# Nanobody replacements at a helix and loop surface of an acyl-CoA thioesterase

The nanobody covers a patch of the acyl-CoA thioesterase from *Nakamurella alba* made of helical segments, a neighboring strand and loops, where charged, polar and hydrophobic side chains lie close together. Every structure and binding effect described here is a computed prediction, not a measurement.

Target sequence: MTRPEPPVLAQFPVRQLHRTRWADNDSYGHLNNTVHNQLFDTAVNTWLLETCGAELRAADSIGIVAETSVHFLAEAAYPADVTVAVGVEHRGRSSVVYRVAIFTGAGTPDEIACSVGRFVHVYVDRDTRRPVPMPAAVAAAADGIRLA

Starting nanobody: QVQLVESGGGLVQPGGSLRLSCAASGSDFSVGRYGWYRQAPGKQRELVAHIKGSGSTLYADSVKGRFTISRDNAKNTVYLQMNSLKPEDTAVYYCNEKRLGFSRSSGGRPYEVESWGQGTQVTVSS

This is the structural model for those sequences.
Amino acid sequence: MTRPEPPVLAQFPVRQLHRTRWADNDSYGHLNNTVHNQLFDTAVNTWLLETCGAELRAADSIGIVAETSVHFLAEAAYPADVTVAVGVEHRGRSSVVYRVAIFTGAGTPDEIACSVGRFVHVYVDRDTRRPVPMPAAVAAAADGIRLA
Amino acid sequence: QVQLVESGGGLVQPGGSLRLSCAASGSDFSVGRYGWYRQAPGKQRELVAHIKGSGSTLYADSVKGRFTISRDNAKNTVYLQMNSLKPEDTAVYYCNEKRLGFSRSSGGRPYEVESWGQGTQVTVSS
């Protein structure tokens, strides 16, 4: 696979500071590969909760993860905090494709892109689990954070 | 924690009617999805009727056309109107609530929360 261009933090409308933990490091002293996906999942879901929580609680649908991918660009490690960047690459009727990235040193001369990826939600009926249109509030929120 | 309190059960003759009530407290009623389930002695608990926050309803085939579920958001109450009652409708009727919970400690992911009432006895006997 072709290596993606390094992400540019300025392109991402959503930026969240996340603390790392000693246990996040693997035996080589860097964040375990799976931690990146965990951070992406948390960043997307906490953004949704803060932006659309009332509508999500009332909805007959729920977003589920349909696809993730990660490209690792540079190492990150405890005790450095990371910035998890989120933007929307594409929004369909039932799906949202988030572009996600992790940076260390965000906003400083030492800013480094550590990983970049895709994180896809598909909205399904809570009972039948078949794809359905996402709640209008989710669609509007996603449209508001398209990549610059 | 939501609290669900059923009332309106009793003894009724075949062909009669009863109205069950389920008063909900301790959570935002408007986001809840409510159902009535029943359990006869020696049988598994079964869904009778379900109503979503949107007002959409679902009924078990055995009660379609005879039972009506409804909700009154001003009173935080769910009702089950039971008409044309049959001896086979004899059971303990339970109110159920399902809603989505969210917390930052769980990473923001939604999870389902289920609550049950204590039940009310309906007996259809001549």
């Amino acid at each position: 696979m072709t290596r993606p261009e390094p992400p540019v933090l300025a392109q991402f409308p959503v930026r969240q500071l996340h603390r790392t933990r000693w246990a996040d490091n693997d035996s080589y002293g860097h964040l375990n590969n799976t931690v990146h996906n965990q951070l992406f999942d948390t960043a997307v879901n906490t953004w949704l909760l803060e932006t659309c929580g009332a509508e999500l609680r009332a909805a007959d649908s729920i977003g589920i993860v349909a696809e993730t991918s990660v490209h690792f660009l540079a190492e990150a490690a405890y005790p450095a905090d990371v910035t998890v960047a989120v933007g929307v690459e594409h929004r369909g009727r039932s799906s949202v494709v988030y572009r996600v990235a992790i940076f260390t040193g965000a906003g400083t001369p030492d800013e480094i892109a550590c990983s970049v990826g895709r994180f896809v939600h598909v909205y399904v009926d809570r009972d039948t689990r078949r794809p359905v249109p996402m709640p209008a509030a989710v669609a509007a929120a996603a449209d508001g954070i398209r990549l610059a | 924690q939501v609290q669900l309190v059923e009332s309106g059960g009793g003894l009724v003759q075949p062909g009669g009617s009863l109205r069950l009530s389920c008063a909900a407290s301790g959570s935002d009623f408007s986001v809840g999805r409510y159902g009535w389930y029943r359990q006869a002695p020696g049988k598994q608990r079964e869904l009778v009727a379900h109503i979503k926050g949107s007002g959409s309803t679902l009924y078990a085939d055995s009660v379609k056309g005879r039972f009506t579920i409804s909700r009154d958001n001003a009173k935080n109450t769910v009702y089950l109107q039971m008409n044309s009652l049959k001896p086979e409708d004899t059971a303990v009727y339970y109110c159920n609530e399902k809603r989505l919970g969210f917390s930052r400690s769980s990473g923001g992911r939604p999870y389902e929360v289920e609550s049950w009432g204590q039940g009310t006895q309906v007996t259809v006997s001549s």

Numbering is sequential along each chain, with no antibody scheme. At the start, the nanobody's CDR1 reaches target Ala58, Arg126 and Asp127, while CDR2 meets Asp60, Asp125 and Asp127. CDR3 runs along the helical residues from Asp41 to Arg57 and also touches Ile62 and Arg126. Each mutant is compared with the parent, meaning the best design so far.

## R109Y

R109Y, in CDR3, is computed to be strongly unfavorable. The parent's Arg109 forms a salt bridge with target Asp41, whereas the tyrosine mutant cannot be placed reliably on the target. Losing the positive charge is a plausible cause, though the rigid ring may also fit poorly.

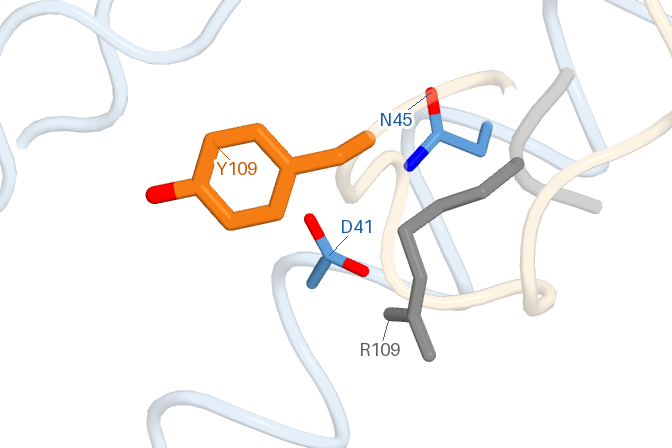
R109Y laid onto the parent's pose near Asp41 and Asn45, with the old side chain gray, the new one orange and target residues blue. In every panel, a dashed line is a polar contact in that particular model; the description keeps to bonds found in a majority of the models.

## G53N and R109K

With G53N in CDR2 and R109K in CDR3, the nanobody is more likely to bind, by the model. Gly53 has no consistent contact, but Asn53 hydrogen-bonds to the backbone of target Ala58. Lys109 keeps the Asp41 salt bridge and also rests against target Asn45. The nanobody's Lys52 meanwhile loses touch with Asp60 and Asp125. This mutant cannot separate the two replacements, and both pass into the new parent.

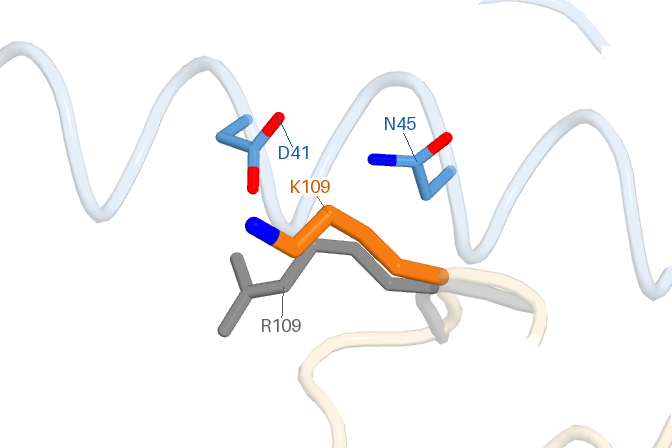
R109K beside target Asp41 and Asn45.

## R33Q

R33Q, in CDR1, is computed to be about neutral. Arg33 forms salt bridges with target Asp60 and Asp127, but sits near the like charge of target Arg126. Glutamine still leans on Arg126 and hydrogen-bonds to Asp60, while CDR2 gains contacts with Asp60 and Asp125. Those gains and the relief of repulsion may offset the lost salt bridges. The parent keeps Arg33.

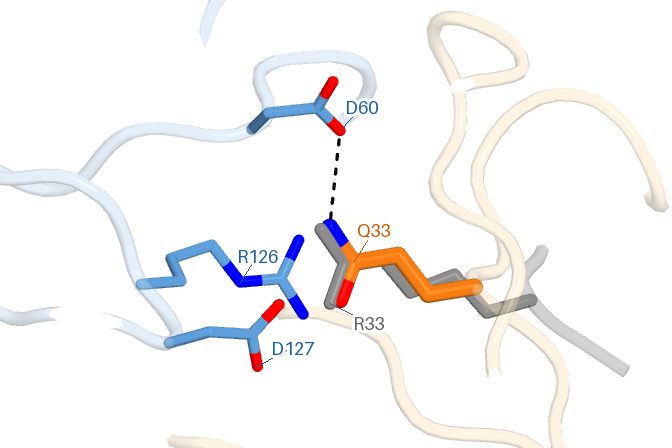
R33Q among target Asp60, Arg126 and Asp127.

## V31N and G107Y

Combining V31N in CDR1 with G107Y in CDR3 makes binding much less likely, by the model. In the parent, Val31 nestles against target Arg57 and Ala58, and Gly107 just grazes the helix from Asp41 to Thr46. The mutant has no dependable binding geometry. Either a lost nonpolar contact or added bulk near the helix could be responsible, and neither replacement is kept.

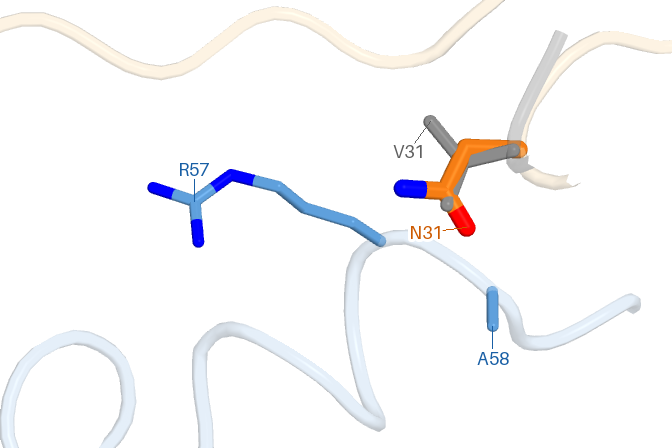
V31N next to target Arg57 and Ala58.

## K109Q

The replacement K109Q is computed to be highly unfavorable. Lysine's salt bridge to target Asp41 disappears, and glutamine only brushes Asp41, Asn45, Gly63 and Val65. The nanobody's Phe102 also slips off Leu56, although Lys52 regains Asp60. Since a flexible neutral residue fares badly here, as tyrosine does, the charge itself probably matters. Lys109 stays.

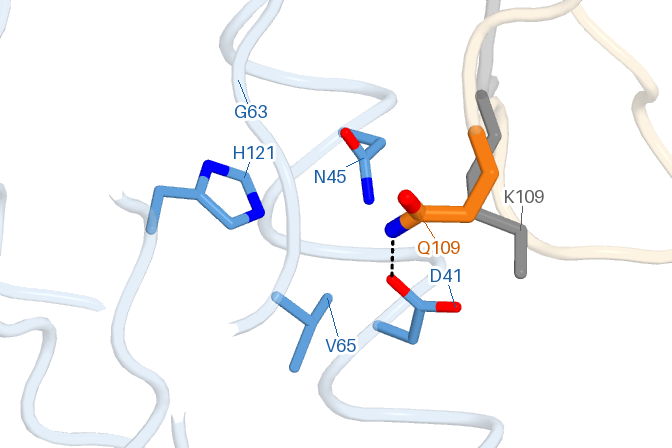
K109Q with target Asp41, Asn45, Gly63, Val65 and His121.

## G108Y

G108Y, in CDR3, leaves the predicted chance of binding essentially unchanged. Glycine hardly reaches target Asn45 and Thr46, while tyrosine lies against Asn45 and Leu49. There appears to be room for a side chain, but covering more surface brings no clear benefit, so the parent is retained.

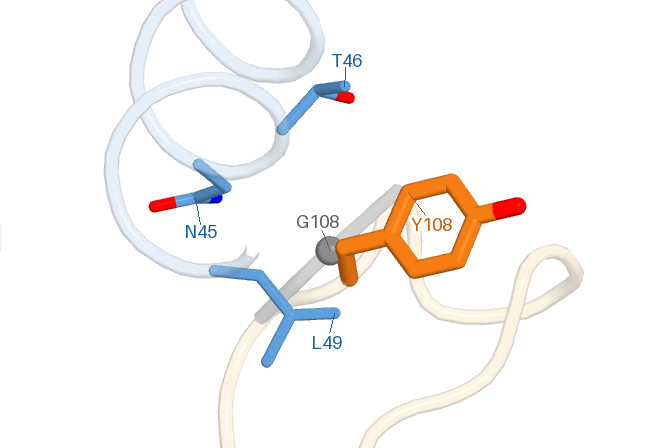
G108Y near target Asn45, Thr46 and Leu49.

## K52N

K52N, in CDR2, is computed to be favorable. It trades lysine's salt bridge with target Asp127 for close contact between Asn52 and Asp60. The neighboring Asn53 and Ser54 also gain backbone hydrogen bonds to Asp60. The shorter side chain seems to let CDR2 settle around that aspartate, and this mutant becomes the parent.

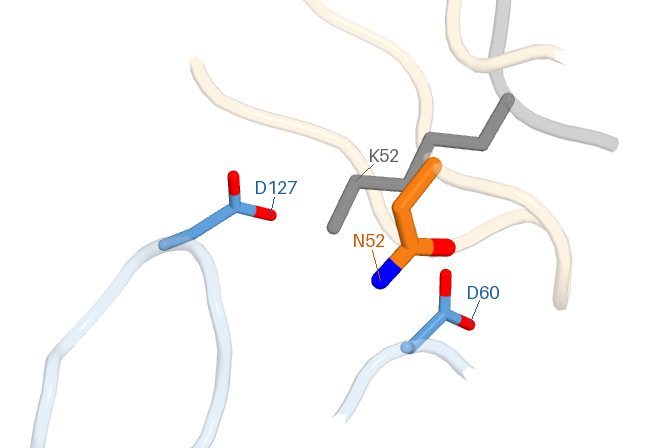
K52N with target Asp60 and Asp127.

## K109R

Restoring arginine with K109R is computed to make little difference. Both residues form the salt bridge to target Asp41, and arginine's extra packing there adds no evident advantage. This suggests that G53N supplied the earlier paired gain, although the parent has changed since then. Lysine remains.

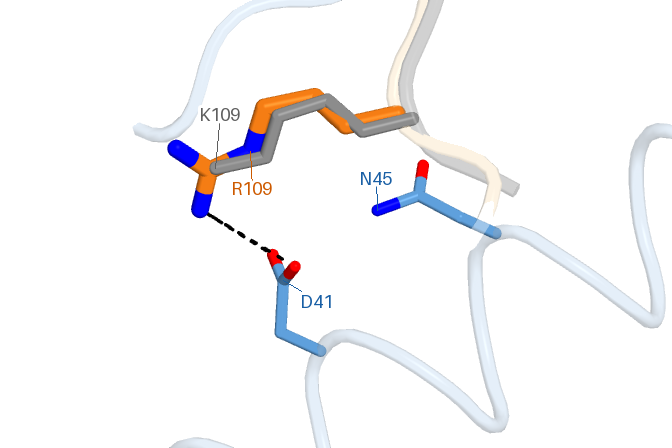
K109R facing target Asp41 and Asn45.

## R33F and G108P

The mutant carrying R33F and G108P is far less likely to bind, by the model, and no trustworthy complex emerges. Phenylalanine can neither keep Arg33's salt bridges to target Asp60 and Asp127 nor hydrogen-bond as glutamine does. Proline restricts the CDR3 backbone where Gly108 skims Asn45, Thr46 and Leu49. Either could explain the result, and both are dropped.

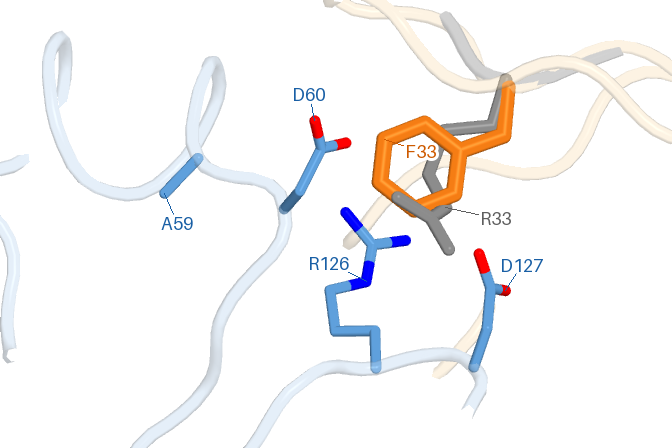
R33F laid onto the parent's pose near target Ala59, Asp60, Arg126 and Asp127.

## N52D

For N52D, the computed effect is strongly unfavorable. Asn52 sits against target Asp60, but with aspartate the nanobody's position becomes uncertain. The two side chains are almost the same shape, so repulsion from Asp60, and perhaps Asp127, is the likely reason. The parent keeps Asn52.

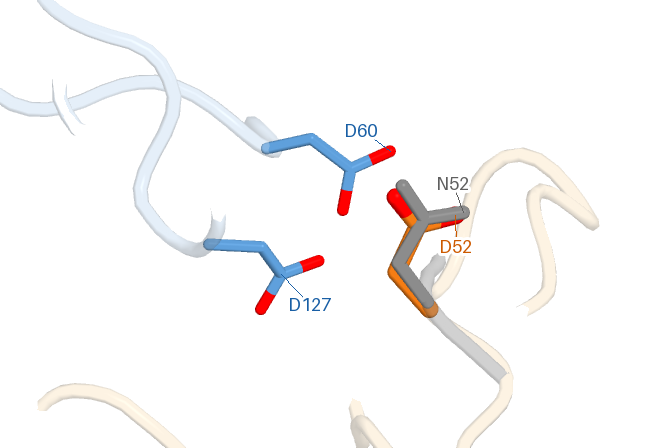
N52D laid onto the parent's pose beside target Asp60 and Asp127.

## G108N

G108N makes the nanobody more likely to bind, by the model. Where glycine makes only glancing contact, asparagine fits against target Asn45 and Leu49 and hydrogen-bonds to Thr46. Tyrosine reaches Asn45 and Leu49 too, without that bond or a gain, so the polar contact probably makes the difference. Asn108 is carried forward.

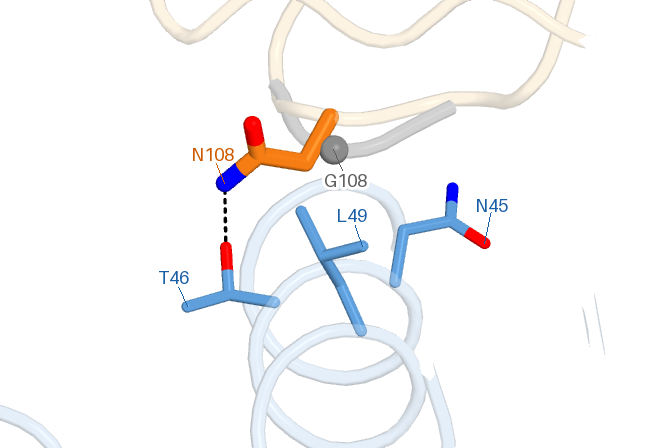
G108N against target Asn45, Thr46 and Leu49.

## G107T

G107T is computed to be very unfavorable. Like glycine, threonine only skims target Asp41, Thr42, Asn45 and Thr46, and the visible loss is distant, where the nanobody's Asn53 stops packing against Ala58. These contacts do not explain so large an effect. The loop may need a backbone shape that glycine adopts easily, and Gly107 stays.

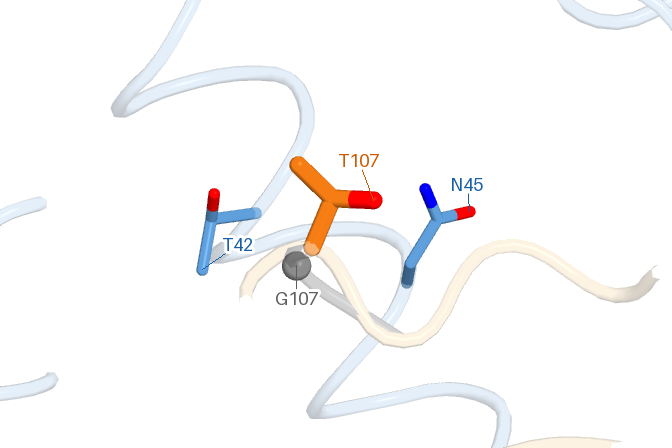
G107T near target Thr42 and Asn45.

## N108Q

With N108Q, binding is less likely, by the model. Glutamine contacts target Asn45, Thr46 and Leu49 but lacks asparagine's hydrogen bond to Thr46. Its extra methylene presumably moves the amide out of position, so the parent stands.

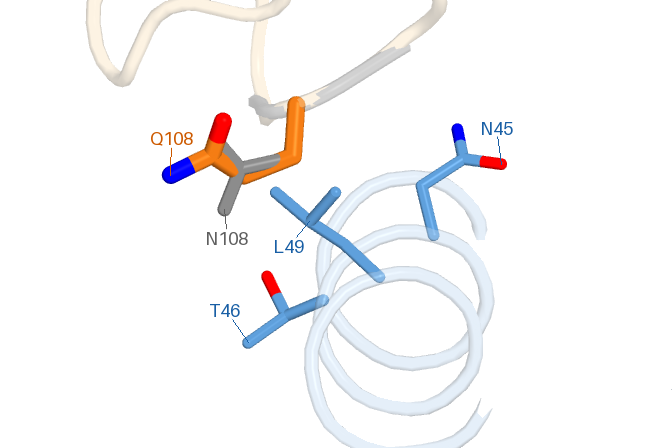
N108Q alongside target Asn45, Thr46 and Leu49.

## N53T and N108L

Together, N53T and N108L are computed to be strongly unfavorable. Thr53 keeps the hydrogen bond to the backbone of target Ala58, loses the packing there, and engages Asp60 more closely. Leu108 touches Thr46 and Leu49 but gives up Asn45 and the hydrogen bond. The nanobody's Leu58 also gains contact with target Asp127. The loss at 108 echoes the glutamine result, but neither replacement is isolated, and neither is adopted.

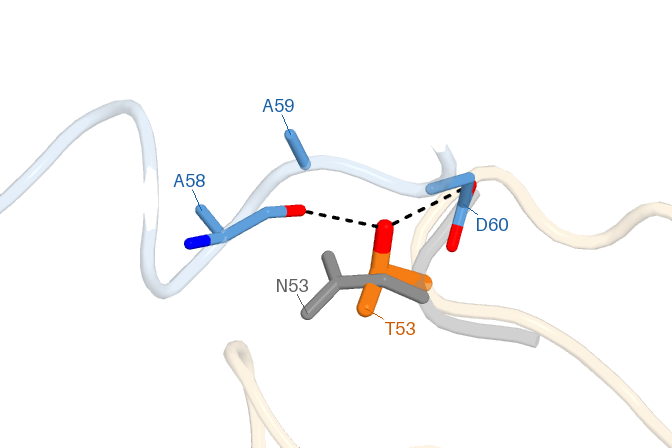
N53T beside target Ala58, Ala59 and Asp60.

## N108K

By the model, N108K leaves the nanobody much less likely to bind. Asn108's fit against target Asn45, Thr46 and Leu49 gives way to a complex with no reliable orientation. A long, charged side chain probably suits this uncharged spot poorly, and the parent is unchanged.

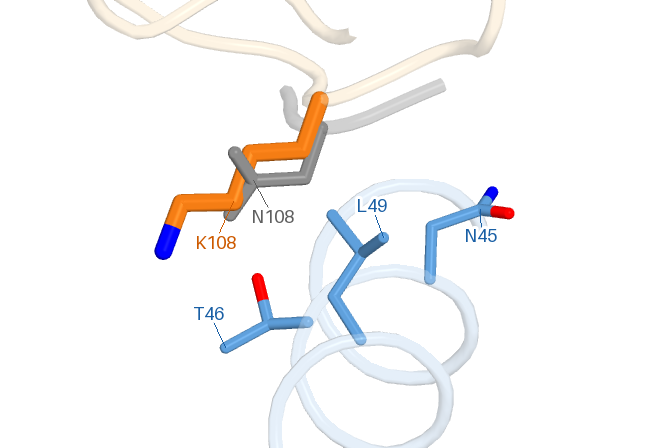
N108K near target Asn45, Thr46 and Leu49.

## The resulting design

The best design overall carries K52N, G53N, G108N and R109K. It is far more likely to bind than the starting nanobody, by the model, and its interface is predicted with confidence.

Final nanobody: QVQLVESGGGLVQPGGSLRLSCAASGSDFSVGRYGWYRQAPGKQRELVAHINNSGSTLYADSVKGRFTISRDNAKNTVYLQMNSLKPEDTAVYYCNEKRLGFSRSSGNKPYEVESWGQGTQVTVSS

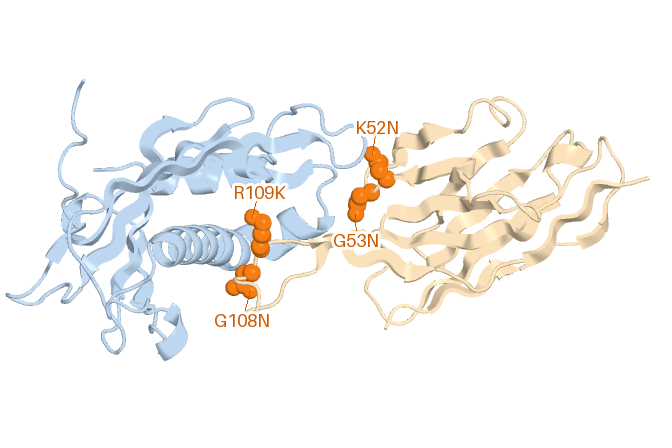
The whole final complex, with the target pale blue, the nanobody pale orange and side chains that differ from the start as orange spheres.

## What this target wants from a binder

Along the helix, the predictions favor a positive charge at nanobody position 109, either lysine or arginine, to pair with target Asp41. Position 108 does best with asparagine, whose short amide can hydrogen-bond to Thr46, and position 107 is best left as glycine.

Around target Asp60, they favor small, neutral hydrogen-bonding residues. The nanobody's Asn52, Asn53 and Ser54 all engage that aspartate, and Asn53 also reaches the Ala58 backbone. Nearby, nanobody His50 hydrogen-bonds to target Asp127, and Arg33 pairs with both aspartates, although glutamine serves about equally well in an earlier parent.

Nonpolar contacts complete the modelled interface: nanobody Val31 meets target Arg57 and Ala58, Phe102 meets Leu49 and Arg57, and Leu100 and Pro110 meet Ile62. None of these nanobody residues is replaced alone, so their individual importance is unknown.

The predictions argue against a neutral residue at 109, a negative charge at 52, threonine at 107, and glutamine or lysine in place of Asn108. They favor matched charges and well-placed hydrogen bonds over simply adding contact area.